# Changing a minibinder against a Massilia cupin protein

The target was a cupin domain-containing protein from Massilia.

Target sequence: MSTSLEPSAPHLRAEPIAVPDPGVELFAYPEVAGFPGGFQYFEVQPGAETPLDRHASLEVWTIQAGAGELYFADAWHPLKAGDCVHFPALEPHRMRNSGAQPMRIFALWWRSEHAAL

Starting binder: SNKAEIFKSRRELYEFLKENYSSKTLVFFIMKFIIANGVQLNPNLTKEELKEMLEDLEEDIKDIKKEEETEQSKMALEMAQDLYKQVKEEYDKQ

The predicted pose of the binder on its target:
């Protein structure tokens, strides 16, 4: 008998969100009561890029699969599976997948610490 | 800093968050969701990484218990203990 046991974290079901960007798929998780933010994951297919994004919320990413480049501070920086990123407020950023495999990213964002838990 | 930062592991991110955010509850909440999604959405954590997280959490829990008991420290303690339980359960499965 084989069981795939999840961690004790809440059961989360992500729902697709329509985005206009070719090769980018976005999935959002339900709102978590008491948390002043949200989380989602997205996939960036080979050759695709996310839009340049900039927001007041703080954000972290974990790279689940694939490899590509992250644009910030006027330069492209390599990313690969296992890497994590922290974005301060208002840091413009953009992801591109120059590789041959899909890139999958988990993202969690929150409002500033003054408004947080 | 006004720049994004890249870390090569969840442990490095955890240390950064602890040094840069005063709310322990926020930091534990962030790490709870990052780790919880590792089985389904994030790369699998190795047993070694899980052990390192347990050791860090044990120390952080010990430090919180030394603090004066406030509503904030009680919430941080509860969150840290919940996170410990999650990581321990995954560690024991491997």
């Amino acid at each position: 008998m084989s069981t795939s046991l999840e961690p004790s974290a809440p059961h989360l079901r992500a729902e697709p969100i329509a985005v206009p960007d070719p090769g980018v798929e976005l999935f959002a998780y339900p709102e978590v009561a008491g948390f002043p933010g949200g989380f989602q994951y997205f996939e960036v297919q080979p050759g695709a890029e996310t839009p340049l994004d900039r927001h007041a919320s703080l954000e972290v990413w974990t790279i689940q699969a694939g490899a590509g480049e992250l644009y910030f501070a006027d330069a492209w920086h390599p990313l690969k599976a296992g890497d994590c990123v922290h974005f301060p407020a208002l840091e413009p950023h953009r992801m591109r997948n120059s590789g041959a495999q899909p890139m999958r990213i988990f993202a969690l964002w929150w409002r500033s610490e003054h408004a947080a838990l | 800093s006004n720049k994004a930062e890249i870390f090569k592991s969840r442990r490095e991110l955890y240390e950064f968050l602890k040094e840069n955010y005063s709310s322990k509850t926020l930091v534990f909440f962030i790490m709870k969701f990052i780790i919880a999604n590792g089985v389904q959405l994030n790369p699998n954590l190795t047993k070694e990484e899980l052990k390192e997280m347990l050791e860090d959490l044990e120390e952080d829990i010990k430090d919180i218990k030394k603090e004066e008991e406030t509503e904030q420290s009680k919430m941080a303690l509860e969150m840290a203990q919940d996170l410990y339980k999650q990581v321990k359960e995954e560690y024991d499965k491997q």

All structures, and every verdict on whether a change strengthened, weakened or maintained binding, were computed rather than measured.

## 1. F7D and T25D

In the binder's strand, F7 lay against target C84 and shared a backbone hydrogen bond with it; T25, in helix 2, had no stable contact. The variant was a large predicted loss, with no reliable placement on the target. Aspartate can make the same backbone bond, so exchanging a hydrophobic ring for a charge was a plausible cause, though T25D may have contributed.

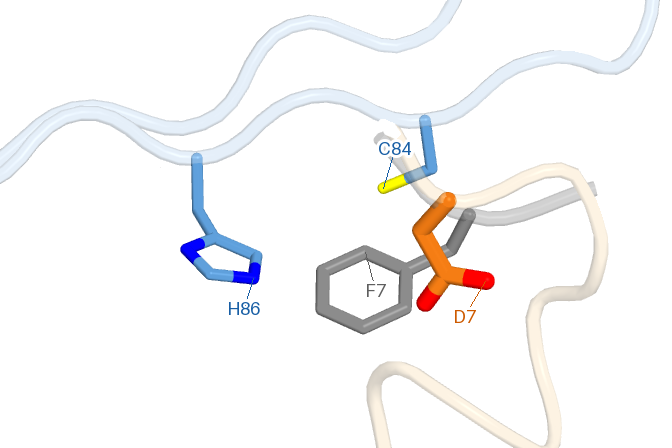
F7D near target C84 and H86, with the old side chain gray, the new one orange and target residues blue. In every panel, a dashed line is a polar contact in that particular model; the text counts only contacts that most of the models share.

## 2. E5L and K32Y

Strand residue E5 paired with the backbone of target H86, while K32 in helix 2 made no lasting contact. This variant came out far ahead in the prediction and became the baseline.

The binder shifted, with L5 keeping the backbone bond. Y32 nestled against target F39, V60, F106, A107 and L108, and hydrogen-bonded to the T62 side chain and the backbones of T62 and F106. Tyrosine probably supplied much of the gain, its ring suiting the hydrophobic site and its hydroxyl the polar groups within, but neither change was tested alone.

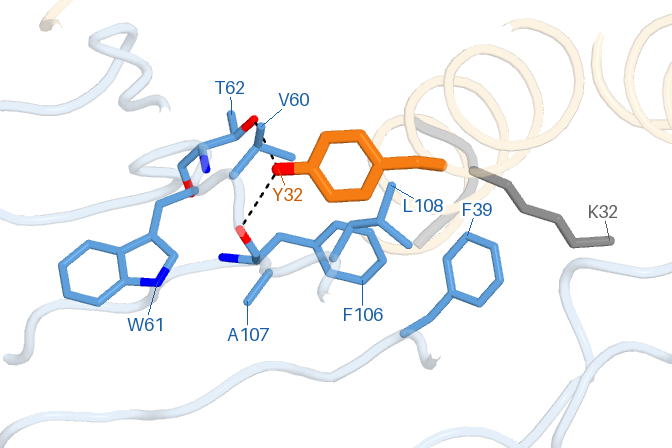
K32Y among target F39, V60, T62, F106 and L108, with the old binder overlaid on the new pose.

## 3. R10H, T25I, E71I and M79A

R10 in helix 1 grazed target G82 and C84, and T25 now grazed target W110. E71 and M79, in helix 4, had no steady partners. The set was predicted to be very harmful. Although I25 packed against target W110, binder F29 lost that contact and Y32 lost target V60. These modest rearrangements did not explain so large a loss.

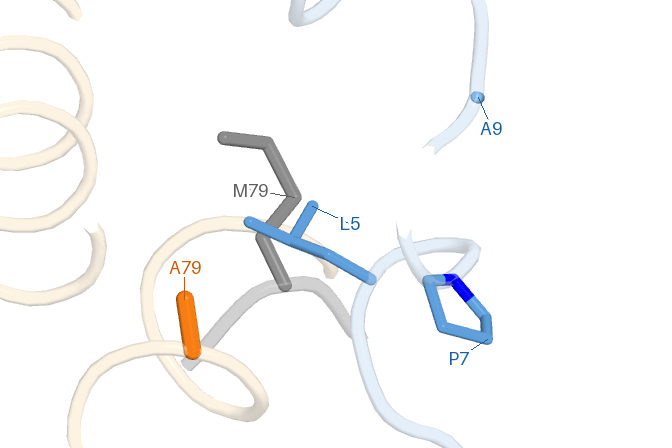
M79A near target L5, P7 and A9.

## 4. V39F and Q72E

The binder's loop residue V39 brushed target Y29 and Q64, and Q72 in helix 4 brushed target A33. The pair was predicted to be harmless but no improvement, so the baseline stayed. The new phenylalanine reached target Y41, R104 and F106, while binder I35 lost F106 and Y21 lost target L58. Gains and losses may have cancelled.

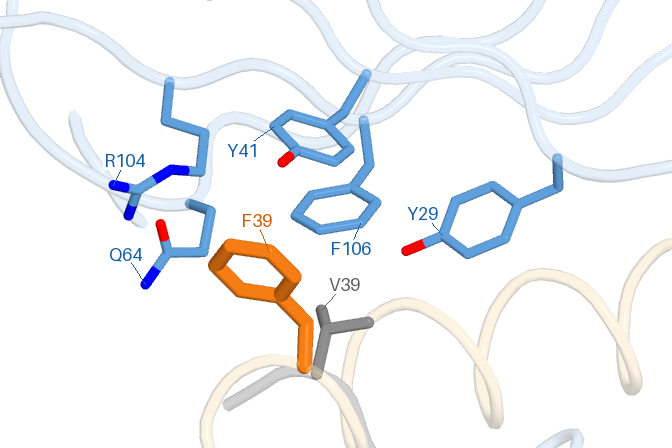
V39F with target Y29, Y41, Q64, R104 and F106.

## 5. N2R, G38P, V39F and L41F

All four positions lay in binder loops. N2 lightly touched target P88 and E91, V39 skimmed target Y29 and Q64, and G38 and L41 had no stable contacts. The result was a predicted gain, and all four changes joined the baseline.

R2 rested on target P88, and F41 on target Q64 and F106; P38 and the binder's F39 found no steady partner. The larger side chains at 2 and 41 may have extended the interface, and proline may have stiffened its loop, but their shares could not be separated.

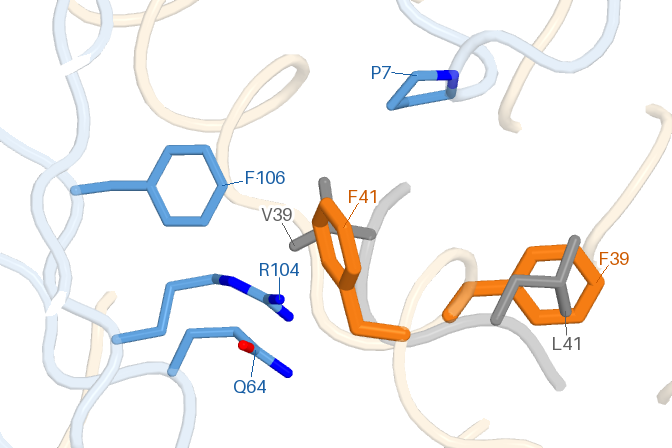
L41F and V39F near target Q64, R104 and F106, with the old binder overlaid on the new pose.

## 6. A4F, F7I, F16Q and Y21K

Loop residue A4 sat against target F72 and F87, F7 against target C84, and F16 of helix 1 against target H86. Y21, in a loop, touched target L58, H86 and W110 and hydrogen-bonded to H86. The calculation strongly disfavored the variant and gave no dependable pose. Removing three aromatic rings probably stripped away important packing, and F4 may have been too bulky.

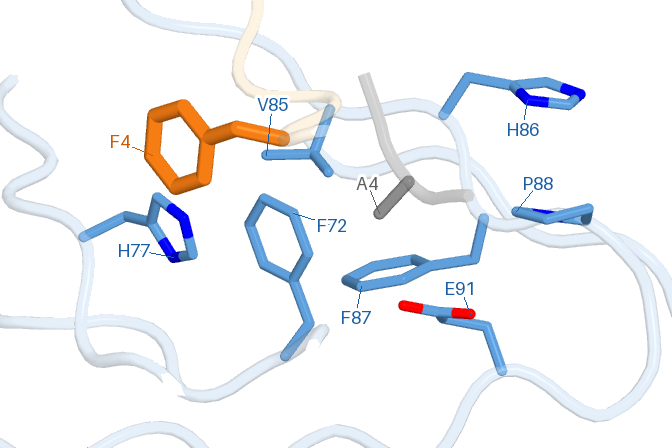
A4F near target F72, F87 and E91, with the variant overlaid on the baseline pose.

## 7. A4Y, F29Q, F41I and Q72L

A4 contacted target F72 and F87, F29 in helix 2 covered target L108 and W110, and F41 met target Q64 and F106. Q72 hydrogen-bonded to the backbone of target A33. The variant fell far behind in the prediction.

In a different pose, Y4, I41 and L72 had no consistent contacts, while Q29 turned to target F35 and the G34 backbone. That new polar interaction apparently could not replace hydrophobic packing at several sites.

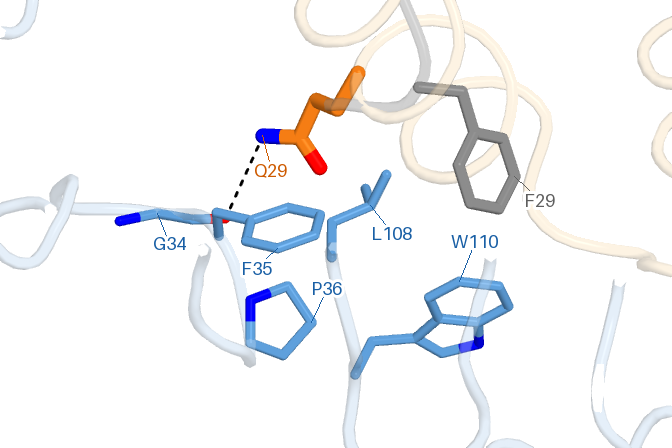
F29Q with target G34, F35, L108 and W110.

## 8. K8Q and Y32T

Loop residue K8 only skirted target G82 and D83, whereas Y32 filled the site around target T62 and F106. A large predicted loss followed. Q8 behaved much like the lysine, but T32 kept only target F39 and none of the hydrogen bonds. Threonine has a hydroxyl too, yet was probably too short to deliver it or fill the space.

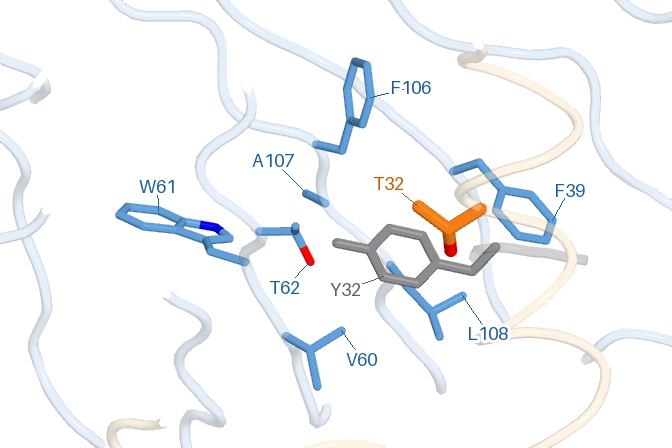
Y32T with target F39, V60, T62, F106 and L108.

## 9. K3Q and S9G

These loop residues made only glancing contacts, K3 with target A73, P88 and E91, and S9 with target G82 and C84. Predicted binding was essentially unchanged, and the baseline was retained. Both replacements stayed at the fringe of the interface, suggesting that neither original side chain contributed much.

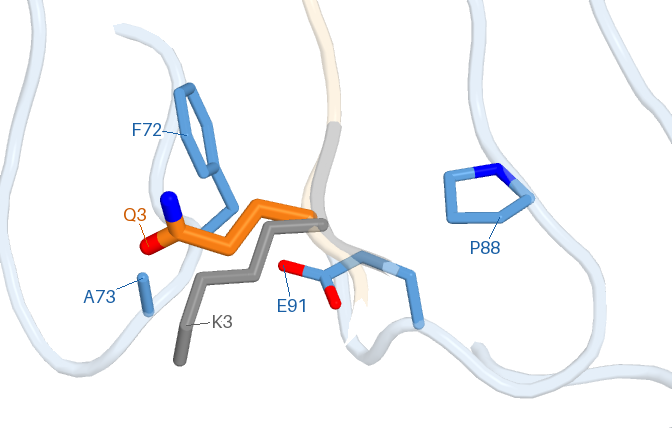
K3Q near target F72, A73, P88 and E91.

## 10. K8R, L13V, F16H and Q40L

In helix 1, L13 lay on target V60 and C84, and F16 on target H86. K8 brushed target G82 and D83, and loop residue Q40 had no regular partner. Together the changes were strongly disfavored by the calculation.

R8 formed a salt bridge with target D83, but V13 lost target V60, H16 scarcely reached target H86, and the binder shifted. Reduced hydrophobic packing from helix 1 likely outweighed the new charge pair.

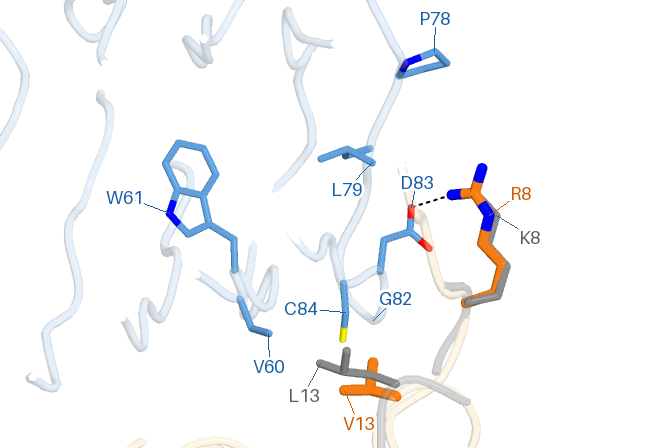
K8R and L13V with target V60, D83 and C84.

## 11. R2E, I6V, L13D and Q72R

R2 touched target P88, and strand residue I6 fitted against target F72, H77 and L79. L13 met target V60 and C84, while Q72 bonded to the target's A33 backbone. The prediction put this variant far behind.

V6 lost target H77 and L79, E2 made only faint contacts, and R72 made no steady one. D13 left target V60 and hydrogen-bonded to target H86, which binder Y21 no longer contacted. Placing a carboxylate on a largely hydrophobic patch was probably costly.

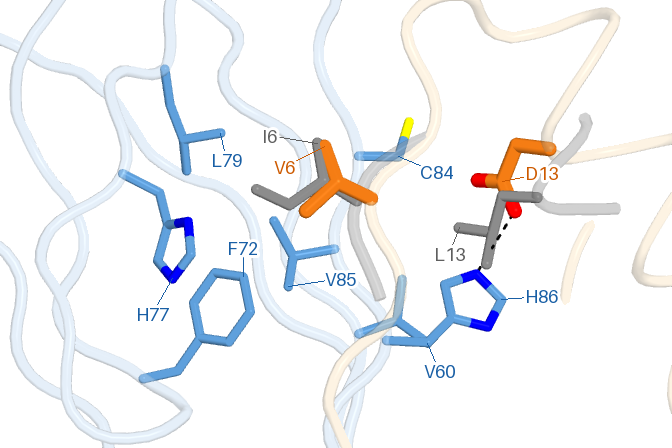
I6V and L13D with target V60, F72, H77, L79, C84 and H86.

## 12. R10Q, F28Y, Y32L and D82Q

In helix 2, F28 leaned on target V32 and F35, and Y32 occupied its site by target T62. R10 grazed target C84; D82 in helix 4 had no stable contact. This combination was predicted to be very harmful. The pose shifted, and neither Y28 nor L32 held on to the target. Q82 gained target P10, seemingly a poor exchange for two aromatic anchors.

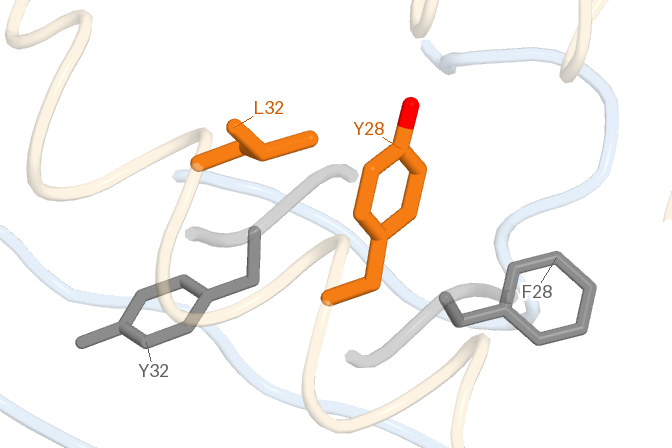
Y32L and F28Y, with the old binder overlaid on the new pose and no target residue near enough to draw.

## 13. L5E, T25P, Y32L and A36M

L5 paired with the backbone of target H86. Along helix 2, T25 had no steady contact, Y32 bonded to target T62 and F106, and A36 touched F106. The outcome was a large predicted loss.

E5 preserved the backbone bond and M36 added target L12, but L32 disengaged and binder F28 lost its contacts. Leucine's lack of a ring and hydroxyl was a likely cause, although proline could also have altered the helix.

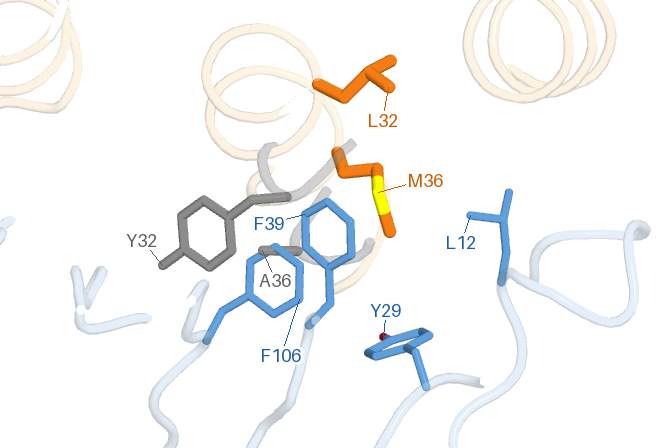
Y32L and A36M near target L12, Y29, F39 and F106, with the old binder overlaid on the new pose.

## 14. F16T, F28L, Q40Y and Q86Y

F16 rested on target H86 and F28 on target V32 and F35; neither Q40 nor Q86, in helix 4, had a consistent partner. The variant trailed far behind in the prediction. No trustworthy pose emerged, so the cause was uncertain, but aromatic rings added at unengaged positions apparently did not compensate for two removed from the interface.

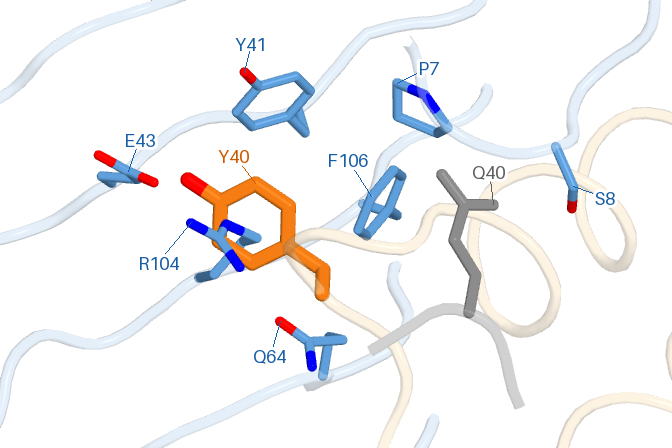
Q40Y near target Y41, Q64, R104 and F106, with the variant overlaid on the baseline pose.

## 15. K3D, F7I, K8E and M31L

K3 and K8 sat loosely by target residues including E91 and D83, respectively. F7 lay on target C84, and M31 in helix 2 on target F39. The calculation weighed heavily against this set.

I7 kept both its packing and its backbone bond, but in the shifted pose neither L31 nor Y32 held target F39. New negative charges near acidic target residues may have added to the loss.

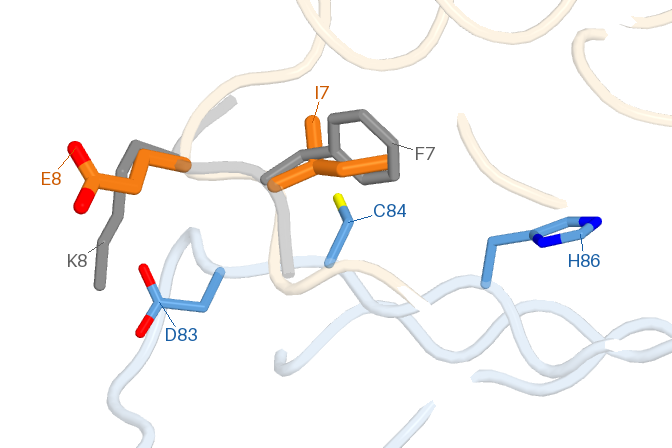
F7I and K8E with target D83, C84 and H86.

## 16. L5G and I35E

L5 contacted target H86 through its backbone, while I35 in helix 2 sat among target L12, Y29, F39 and F106. The pair brought a large predicted loss. The binder adopted a different pose, with G5 still bonded but E35 disengaged. Glutamate was probably unsuited to that hydrophobic cluster, and glycine may have loosened the strand.

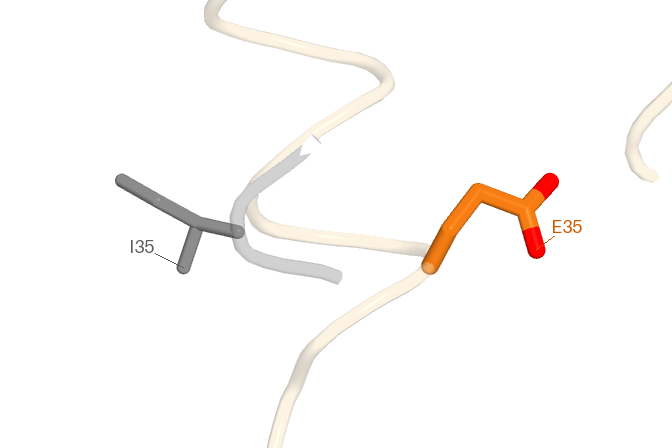
I35E, with the old binder overlaid on the new pose and no target residue within drawing range.

## 17. F7Y and F41L

F7 packed against target C84, and F41 against target Q64 and F106. Changing both was predicted to be very harmful. Y7 retained the old contacts, but L41 had none, and a shift cost binder F28 its partners. Lost packing at 41 may have mattered; the contacts did not reveal whether the added hydroxyl at 7 also did.

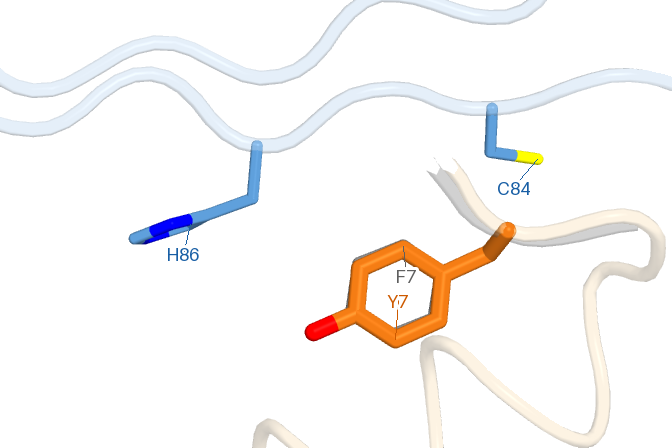
F7Y beside target C84 and H86.

## 18. L17Y, Y21I, F29L and Y32I

L17 in helix 1 skimmed target V60, H86 and W110. Y21 covered target L58, H86 and W110, F29 met target L108 and W110, and Y32 bonded to target T62 and F106. The variant was strongly disfavored in the prediction.

Y17 took over the hydrogen bond to target H86, while I21 touched target H114 instead. L29 and I32 both packed against hydrophobic target residues, but I32 made no hydrogen bonds, suggesting that packing alone was not enough there.

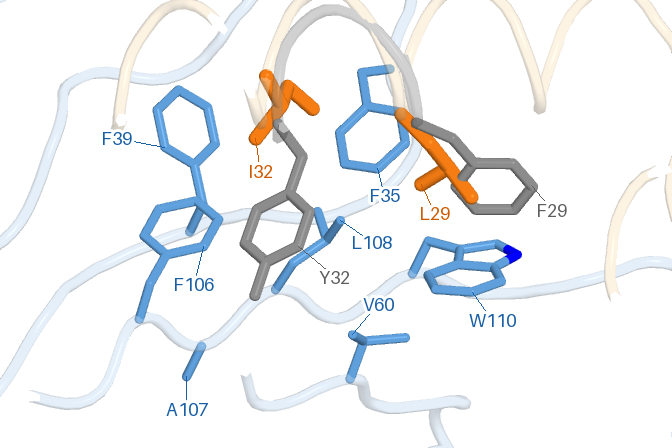
Y32I and F29L with target F35, F39, F106, L108 and W110.

## 19. F7W and Y32L

F7 lay on target C84, and Y32 spanned the site lined by target F39, V60, T62, F106 and L108. This variant came out far behind in the prediction. W7 kept the backbone bond but lost its packing, and L32 again had no stable contact. Tryptophan may have fitted poorly, though losing the tyrosine could have sufficed.

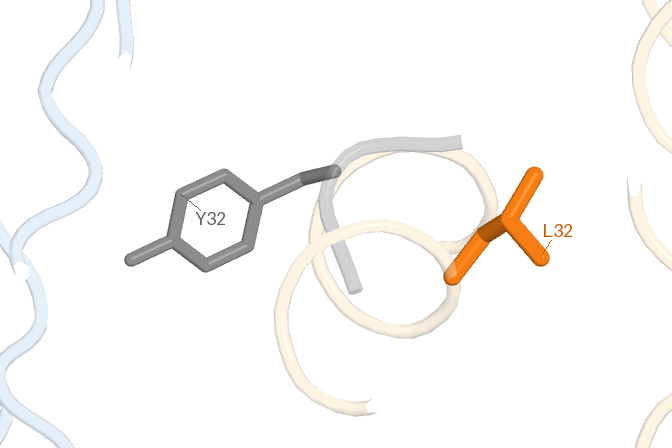
Y32L, with the old binder overlaid on the new pose and no target residue close enough to show.

## The best design and what the predictions favored

Variant 5 was the best overall, carrying E5L and K32Y along with N2R, G38P, V39F and L41F. It was predicted to be far ahead of the start, with a confidently modelled interface.

Final binder: SRKALIFKSRRELYEFLKENYSSKTLVFFIMYFIIANPFQFNPNLTKEELKEMLEDLEEDIKDIKKEEETEQSKMALEMAQDLYKQVKEEYDKQ

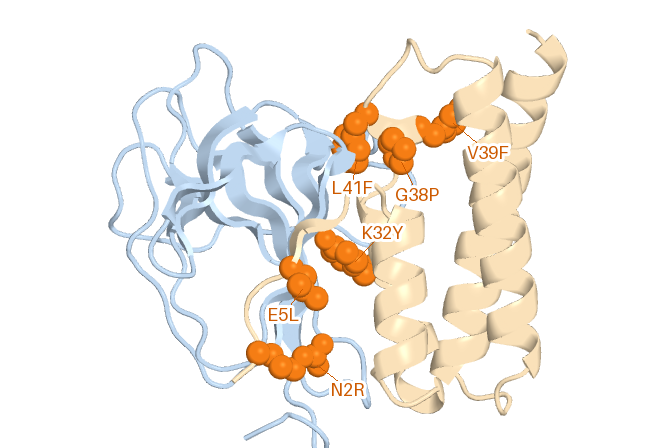
The final complex, with the target pale blue, the binder pale orange and side chains that differ from the start as orange spheres.

The predictions most clearly favored tyrosine at binder position 32, combining ring packing with hydrogen bonds to target T62 and the F106 backbone. Every variant with threonine, leucine or isoleucine there fell far behind, although each carried other changes. Around it, the favored surface was hydrophobic: F28 on target V32 and F35, F29 on target L108 and W110, and I35 and F41 by target F106.

Elsewhere, the favored binder paired its strand backbone with target C84 and H86. It kept a small residue at 4, full-sized aliphatic side chains at I6 and L13, phenylalanines at 7 and 16, and Y21 hydrogen-bonded to target H86. Peripheral positions 3 and 9 tolerated glutamine and glycine.

The predictions argued against charges at hydrophobic positions 7, 13 and 35, and against shrinking the interface aromatics. An extra salt bridge or hydrogen bond did not rescue variants that gave up this packing.